# Redesigning a nanobody against a head decoration protein

An aspartate sits on a loop of the head decoration protein from Eubacteriales, offering a binder both a charged side chain and a stretch of backbone. It was part of the target site for a 126-residue nanobody.

Target sequence: MSKRLDENLGTVGYDGLIVTNEPVADVVTVTLAASQGVLARGTVITGTAGGEMSAAAAALAATKAVYILADETDTGTGAAVTATAYRTGHFARNKLSTDGSYTLVAADEEIMRNAGILLSDALDY

Starting nanobody: QVQLVESGGGLVQAGGSLRLSCAASGRTSRTAAMGWFRQAQGKEREFVATIFGWSKSTYYTNSVKGRFTISRDDATNTVYLQMNSLKPEDTAIYYCAAAERNYKDKPDDEDAYDYWGQGTQVTVSS

Folding the sequences together gives this model.
Amino acid sequence: MSKRLDENLGTVGYDGLIVTNEPVADVVTVTLAASQGVLARGTVITGTAGGEMSAAAAALAATKAVYILADETDTGTGAAVTATAYRTGHFARNKLSTDGSYTLVAADEEIMRNAGILLSDALDY
Amino acid sequence: QVQLVESGGGLVQAGGSLRLSCAASGRTSRTAAMGWFRQAQGKEREFVATIFGWSKSTYYTNSVKGRFTISRDDATNTVYLQMNSLKPEDTAIYYCAAAERNYKDKPDDEDAYDYWGQGTQVTVSS
Repeated sequence: MSKRLDENLGTVGYDGLIVTNEPVADVVTVTLAASQGVLARGTVITGTAGGEMSAAAAALAATKAVYILADETDTGTGAAVTATAYRTGHFARNKLSTDGSYTLVAADEEIMRNAGILLSDALDY
Repeated sequence: QVQLVESGGGLVQAGGSLRLSCAASGRTSRTAAMGWFRQAQGKEREFVATIFGWSKSTYYTNSVKGRFTISRDDATNTVYLQMNSLKPEDTAIYYCAAAERNYKDKPDDEDAYDYWGQGTQVTVSS
């Protein structure tokens, strides 16, 4: 029997990042710039569309792509690395990360919402 | 594993300057941030400053803003703390620290840092 019969895309609870299965957390492959350390699952990454993504370190720009990193990724040195990211979905606000220096604000959440990335508070109890 | 070695500590008169260095070796690609903490005798270790590897964003505790500057030389994997206008209350052991992972908005939390140096003494005489 395949494990796929037991999986539930977008469900609450595994690590709490995905709140609901609507909208679907649409998965894509992205390129991450090197030398960012180990980026955690749930990192907000941004960059020029088709280019290398970096963990958000300042206010998001409406002209840039934005994704949520799906898997913890060691960005290594020298060469950019490929990674899996969500381009849409419904995520818990308190499970997101930036580069560690920046805190997302309401304007950033609007840019993310326009890109199909919805945020809400997760229940912590 | 990342090894951190501090240097540049010493005795200096109030109003003087020192530059601390922290050389990283080993798997230095696994450092999302590097920074400095300090511990005065009889006190808890406190955050001083952090620099992030990609963005080069910097964070400082309030008591050192305008006097201390953190910088990073990627070619040598070395982080510096330039300490100007030193005061007796800056006397402490200064520790270099490095974080492997980006932690959500807590650069001043010791638990975010995975690697620590052995420390270097800074003593500011009046």

Every structure and binding outcome here came from computer predictions, with nothing measured. Numbering is sequential along each chain and follows no antibody scheme.

In the starting model, that aspartate, the target's Asp99, met the nanobody's CDR2 and CDR3 loops, while CDR1 lay by target Asp74, Gly76 and Thr77. Each candidate was made from the best design so far, the parent sequence.

## 1. Trp54Arg and Asn102Tyr

In CDR2, Trp54 rested against target Ala33, Gln36 and Ser54. In CDR3, Asn102 touched target Leu39 and Asp99, and hydrogen-bonded to Thr43 and the backbones of Val38, Ala40 and Thr98.

With both replaced, the nanobody was predicted to be a looser binder than the parent sequence, which was kept. The candidate could not be placed confidently on the target. Tyrosine may have been too bulky for the asparagine's niche, though either mutation could have been responsible.

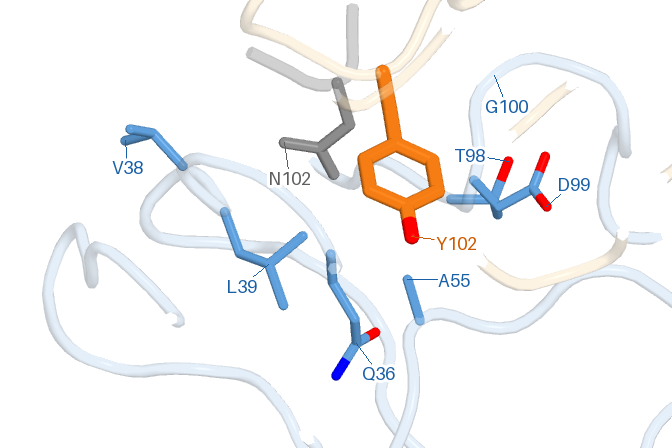
Asn102Tyr near target Val38, Leu39 and Asp99, with the old side chain gray, the new one orange and target residues blue. Each close-up shows one of several predicted models, with close polar atoms joined by dashes; the discussion ignores those that don't recur across predictions.

## 2. Ala32His and Tyr59Leu

Ala32 in CDR1 grazed target Gln36 and Gly37, while Tyr59 in CDR2 leaned on target Ser101 and hydrogen-bonded to its backbone.

The predicted outcome was a more stable complex, and this became the parent sequence. His32 hydrogen-bonded to the backbones of target Gln36 and Asp99 and lay against Asp99. Leu59 still touched Ser101, without the hydrogen bond. Histidine's two ring nitrogens suit bridging two loops, which probably outweighed that loss.

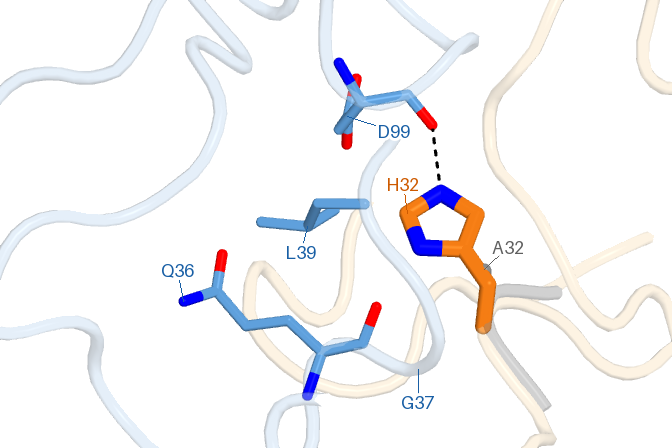
Ala32His among target Gln36, Gly37, Leu39 and Asp99.

## 3. Glu100Phe and Asn102Arg

Glu100 in CDR3 sat against target Val38, their backbones hydrogen-bonded. The nanobody's Asn102 bonded to target Ala40, Thr43 and Thr98.

Had these mutations been adopted, the target would have been held far more weakly, according to the prediction. No reliable binding arrangement emerged. A long, charged arginine was presumably a poor substitute for a compact amide, although phenylalanine may have contributed.

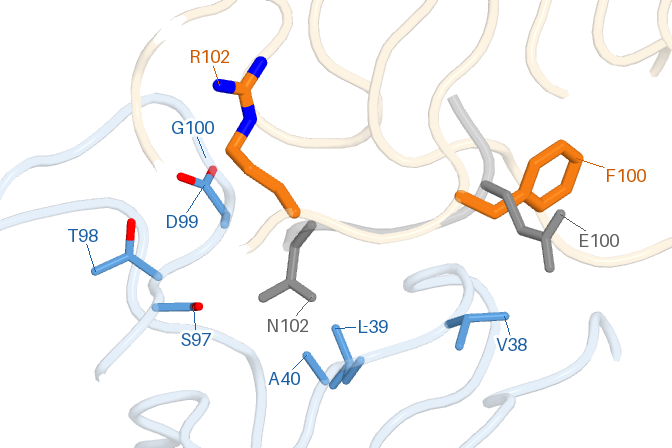
Asn102Arg and Glu100Phe beside target Val38, Leu39, Ala40 and Asp99.

## 4. Trp54His and Asn102Thr

Histidine put a smaller ring where Trp54 met target Ala33, Gln36 and Ser54. Threonine replaced the asparagine linking target Ala40, Thr43 and Thr98.

The resulting nanobody was modelled as a looser binder and was set aside. Its position on the target was uncertain. Threonine is polar, but its short, branched side chain may not have reached the same partners.

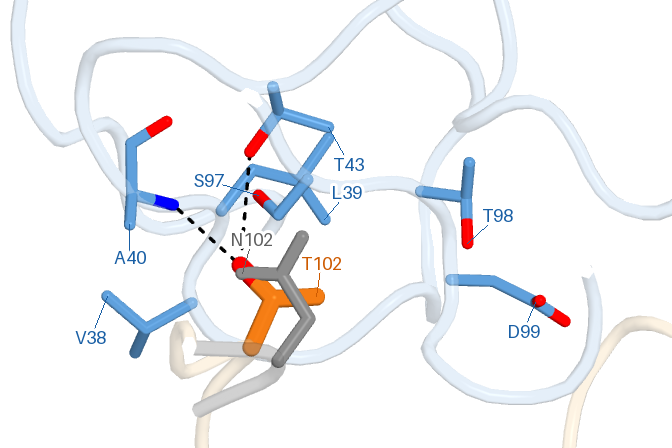
Asn102Thr with target Ala40, Thr43 and Thr98.

## 5. Thr31Gln and Trp54Tyr

Thr31 in CDR1 only brushed target Gly37, and the nanobody's Trp54 still covered target Ala33, Gln36 and Ser54.

Together, the mutations greatly stabilized the predicted complex, and both were carried forward. Gln31 remained marginal, and Tyr54 touched the same three residues as tryptophan had. A smaller aromatic ring with a hydroxyl might suit this partly polar patch, but the contacts did not explain so large a gain.

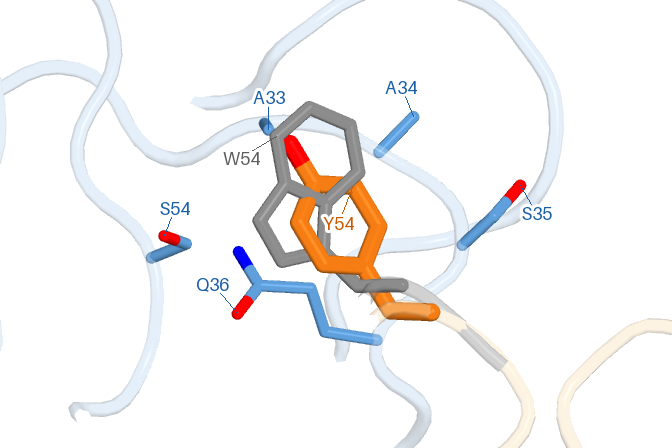
Trp54Tyr against target Ala33, Gln36 and Ser54.

## 6. His32Ala and Tyr54Ile

This candidate removed the histidine bridging target Gln36 and Asp99, along with the aromatic ring on target Ala33, Gln36 and Ser54.

Adopting it would have weakened the predicted hold, so the parent sequence stayed. Ala32 merely skimmed target Gln36 and Gly37, and Ile54 touched Gln36 and Asp99. Elsewhere, nanobody Phe52 lost contact with Asp99. New links from nanobody Arg27 to target Asp74 and from nanobody Ser55 to target Ser101 apparently could not compensate.

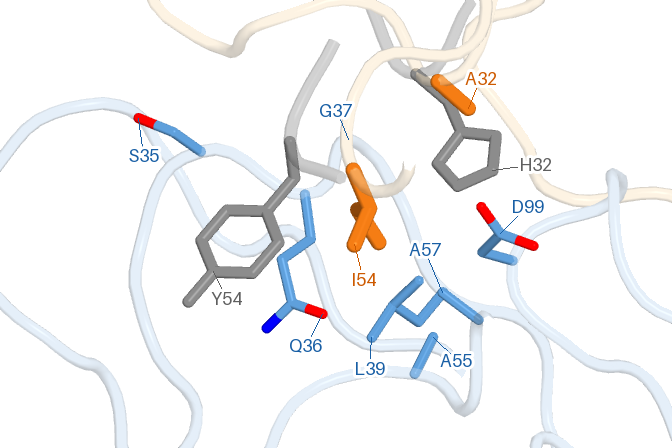
Tyr54Ile and His32Ala near target Gln36, Gly37 and Asp99.

## 7. Tyr54Ser and Asn102His

Serine replaced the tyrosine on the patch around target Gln36, and histidine replaced the asparagine bonded to target Val38, Ala40, Thr43 and Thr98.

The result was a far looser binder in the prediction, and it was dropped. Without a dependable model of the complex, the cause was open: serine offers little packing surface, and histidine may not reproduce an amide's bonding geometry.

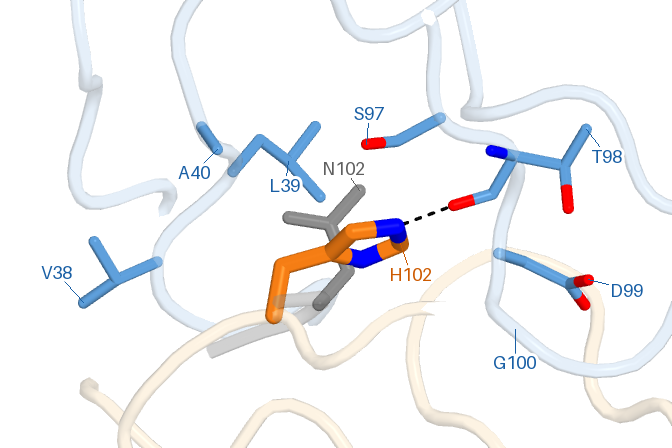
Asn102His beside target Val38, Ala40, Thr98 and Asp99.

## 8. Arg30Gln and Asn102Leu

In this parent sequence, Arg30 in CDR1 lightly touched target Gly37, Gly76 and Thr77. The nanobody's Asn102 made its hydrogen bonds beside target Leu39 and Asp99.

The computed outcome was a strongly destabilized complex, so neither mutation was kept. No trustworthy placement was found. Leucine is close to asparagine in size but cannot hydrogen-bond through its side chain, suggesting that filling the space was insufficient.

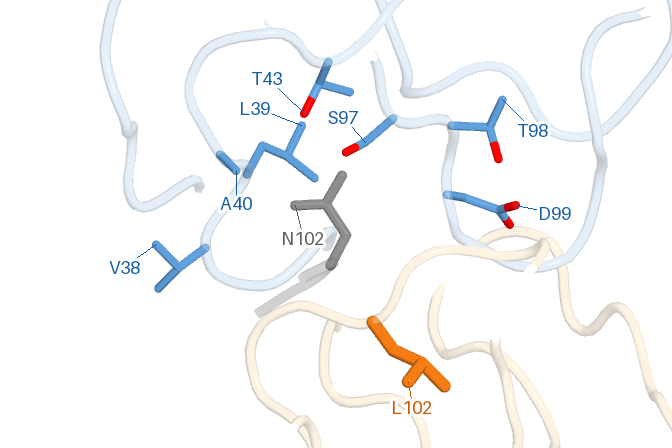
Asn102Leu laid onto the earlier design's pose, near target Ala40, Thr43 and Thr98.

## 9. Phe52Leu and Glu100Val

Phe52 in CDR2 lay across target Asp99, Gly100 and Ser101. The nanobody's Glu100 touched target Val38 and paired with its backbone.

With these mutations adopted, the target was expected to be held more weakly, and the parent sequence stood. Leu52 reached only Asp99, while Val100 kept the backbone bond but lost the packing. Both smaller side chains covered less of the target, the likely source of the cost.

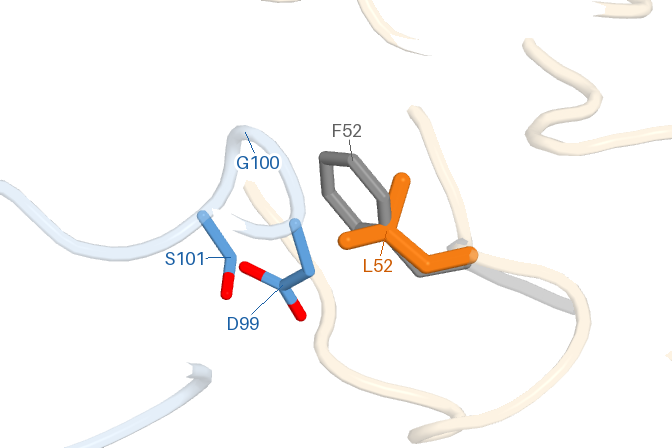
Phe52Leu over target Asp99, Gly100 and Ser101.

## 10. Gly53Phe and Lys106Arg

Neither Gly53 in CDR2 nor Lys106 in CDR3 had a consistent contact with the target.

This candidate was predicted to be a far tighter binder and became the parent sequence. The new residues made no lasting contact either. Elsewhere, nanobody Arg30 and Leu59 gained packing against target Val38 and Ser101, respectively. Nanobody Glu100 lost its packing on Val38, and Lys104 came close to target Lys95. The mutations may have reshaped the loops, as replacing a flexible glycine can, but the contacts gave no clear explanation.

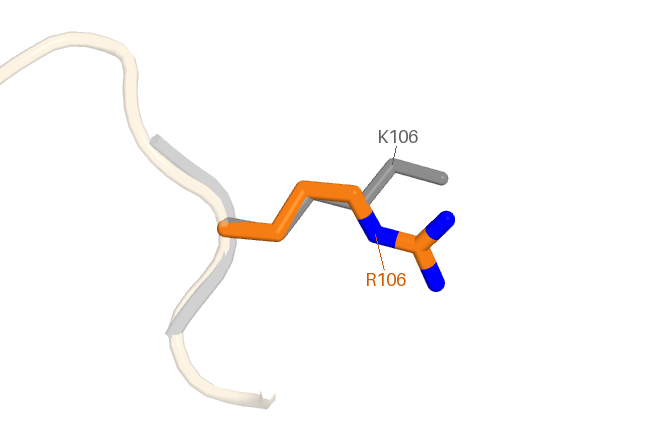
Lys106Arg, with no target residue close enough to be drawn.

## 11. Leu59Tyr and Arg101Tyr

The nanobody's Leu59 touched target Ser101. Arg101 in CDR3 lay against target Val38 and formed a salt bridge with Glu72.

The pair sharply destabilized the modelled complex and was discarded. Both tyrosines kept the packing, and Tyr59 hydrogen-bonded to Ser101, but the salt bridge vanished. Nanobody Tyr103 picked up target Ala40 and Glu72, while His32 and Ser55 lost hydrogen bonds to target Gln36 and Asp99, respectively. Losing the charge pair and those bonds probably outweighed the additions.

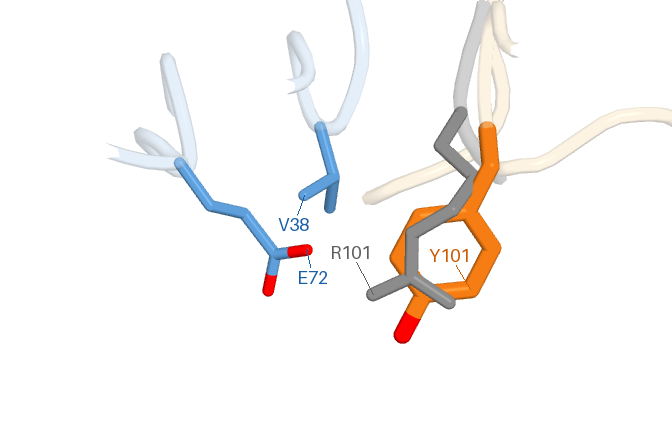
Arg101Tyr with target Val38 and Glu72.

## 12. Tyr54Asn and Lys104Asn

The nanobody's Tyr54 covered target Ala33, Gln36 and Ser54, while Lys104 in CDR3 sat near another positive charge, target Lys95.

Had this pair been accepted, the predicted grip would have been far weaker. The model settled on no convincing arrangement. Any relief from charge repulsion may have been overwhelmed by the loss of the aromatic ring.

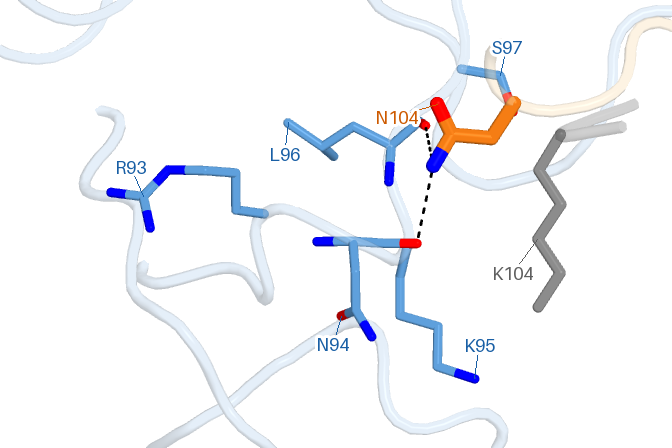
Lys104Asn near target Arg93, Asn94 and Lys95.

## 13. Ser29Tyr and Lys104Glu

Ser29 in CDR1 just reached target Gly76 and Thr77. The second mutation reversed the charge that Lys104 presented to target Lys95.

The nanobody came out as a much looser predicted binder and was not retained. Its contacts could not be assigned reliably. An opposite charge looks attractive on paper, but tyrosine may have crowded the interface edge, or the lysine may have served some less obvious role.

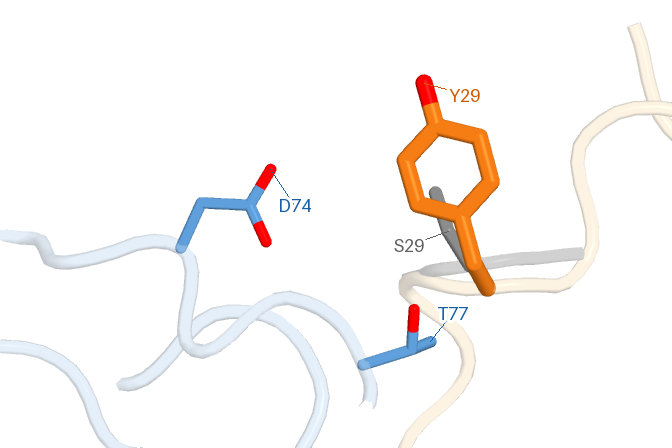
Ser29Tyr laid onto the earlier design's pose, beside target Asp74 and Thr77.

## 14. Ser29Ile and Asn102Thr

Isoleucine replaced the serine skimming target Gly76 and Thr77. Threonine again replaced the asparagine bonded to target Val38, Ala40, Thr43 and Thr98.

The predicted effect was a much less stable complex, leaving the parent sequence unchanged. The binding mode was unresolved. Threonine had now fared poorly alongside two different mutations, which pointed to the lost asparagine without isolating it.

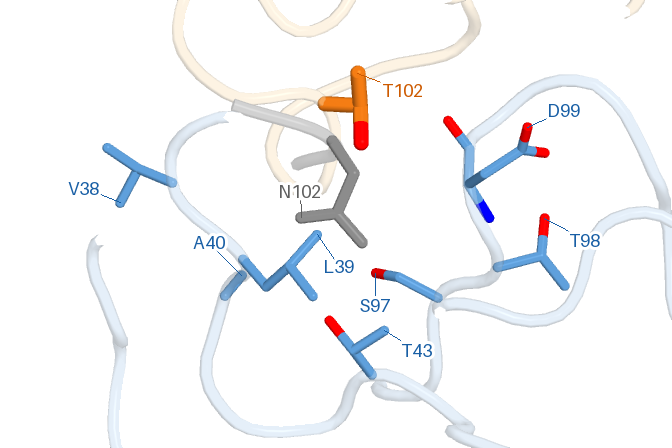
Asn102Thr laid onto the earlier design's pose, among target Ala40, Thr43 and Thr98.

## 15. Phe52Tyr and Tyr103His

The nanobody's Phe52 spanned target Asp99, Gly100 and Ser101, and Tyr103 in CDR3 made glancing contact with target Ser97.

If adopted, these mutations were expected to weaken the hold greatly, so they were left behind. Tyr52 kept the packing and added a hydrogen bond to the Gly100 backbone, while His103 stayed peripheral. However, nanobody His32 lost its bonds to target Gln36 and Asp99 and its packing on Asp99, plausibly the greater change.

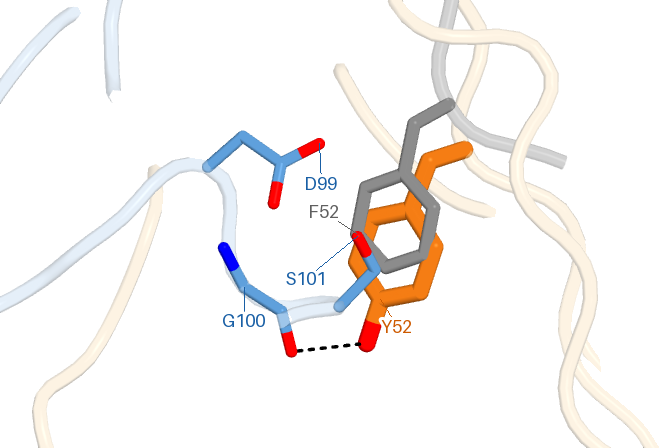
Phe52Tyr against target Asp99, Gly100 and Ser101.

## 16. Tyr54Glu and Leu59Val

Both mutations fell in CDR2, where Tyr54 met target Ala33, Gln36 and Ser54, and Leu59 met target Ser101.

The candidate was computed to be a far looser binder than the parent sequence and was rejected. It had no well-defined position on the target. Glutamate probably made a poor replacement for a flat, neutral ring, and valine may have fallen short of Ser101.

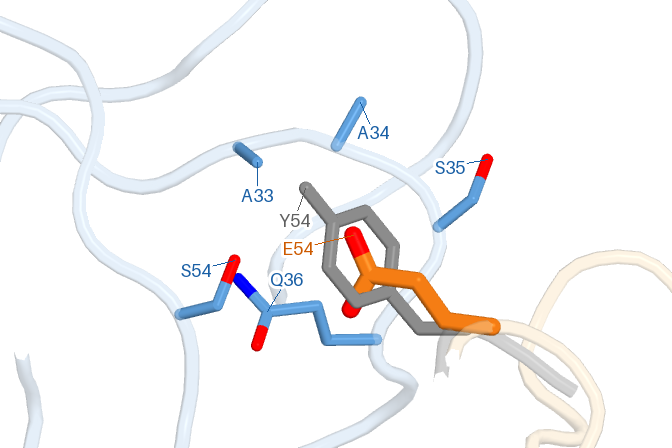
Tyr54Glu beside target Ala33, Gln36 and Ser54.

## 17. Ser29Gly and His32Lys

In CDR1, Ser29 grazed target Gly76 and Thr77, while His32 joined the backbones of target Gln36 and Asp99.

The outcome was a large predicted loss of complex stability, and the parent sequence remained. Gly29 kept the faint contacts, but Lys32 bonded only to the Asp99 backbone. Nanobody Arg30 lost packing against target Val38 and Asp74, as did nanobody Asn102 against Asp99. A flexible lysine seemingly could not bridge the loops as the ring had.

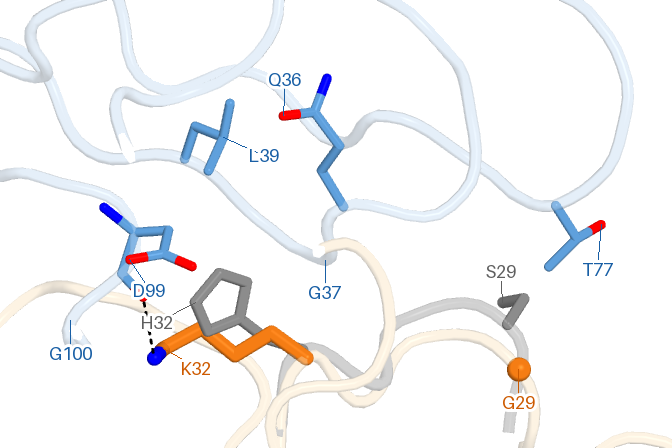
His32Lys and Ser29Gly with target Gln36, Thr77 and Asp99.

## What this target wants from a binder

The best design was candidate 10, predicted to bind far more tightly than the starting nanobody. It carried Thr31Gln, Ala32His, Gly53Phe, Trp54Tyr, Tyr59Leu and Lys106Arg.

Final sequence: QVQLVESGGGLVQAGGSLRLSCAASGRTSRQHAMGWFRQAQGKEREFVATIFFYSKSTLYTNSVKGRFTISRDDATNTVYLQMNSLKPEDTAIYYCAAAERNYKDRPDDEDAYDYWGQGTQVTVSS

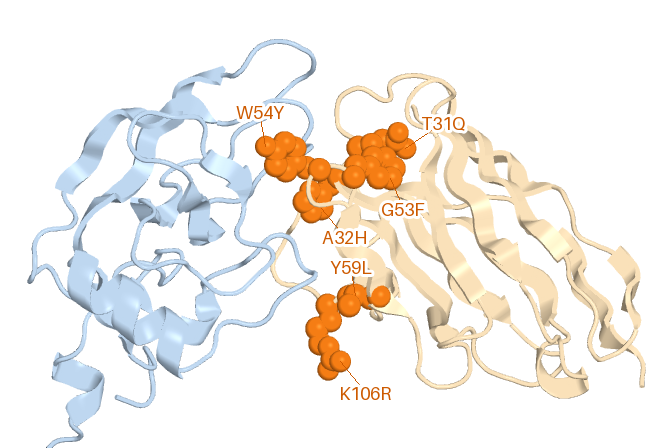
The whole final complex, with the target pale blue, the nanobody pale orange and side chains that differ from the start as orange spheres.

Because mutations came in pairs, preferences at single positions remain inferences. The predictions favored a nanobody that tied the target's Gln36 to Ala40 stretch to its Asp99 loop through compact polar side chains: histidine at binder position 32 and asparagine at 102.

Around those, they favored Phe52 across target Asp99 to Ser101, Tyr54 on the patch around target Gln36, and Arg101 opposite target Glu72. The best model also paired nanobody Arg30 with target Asp74 and nanobody Ser55 with target Asp99. The binder's Phe53 and Arg106 helped as a pair, apparently indirectly.

The predictions went against every candidate that replaced the binder's Asn102, His32, Phe52, Arg101 or Lys104, or put a charged or small polar residue at position 54. They favored preserving the bridges between the target's loops over adding hydrogen bonds at their expense.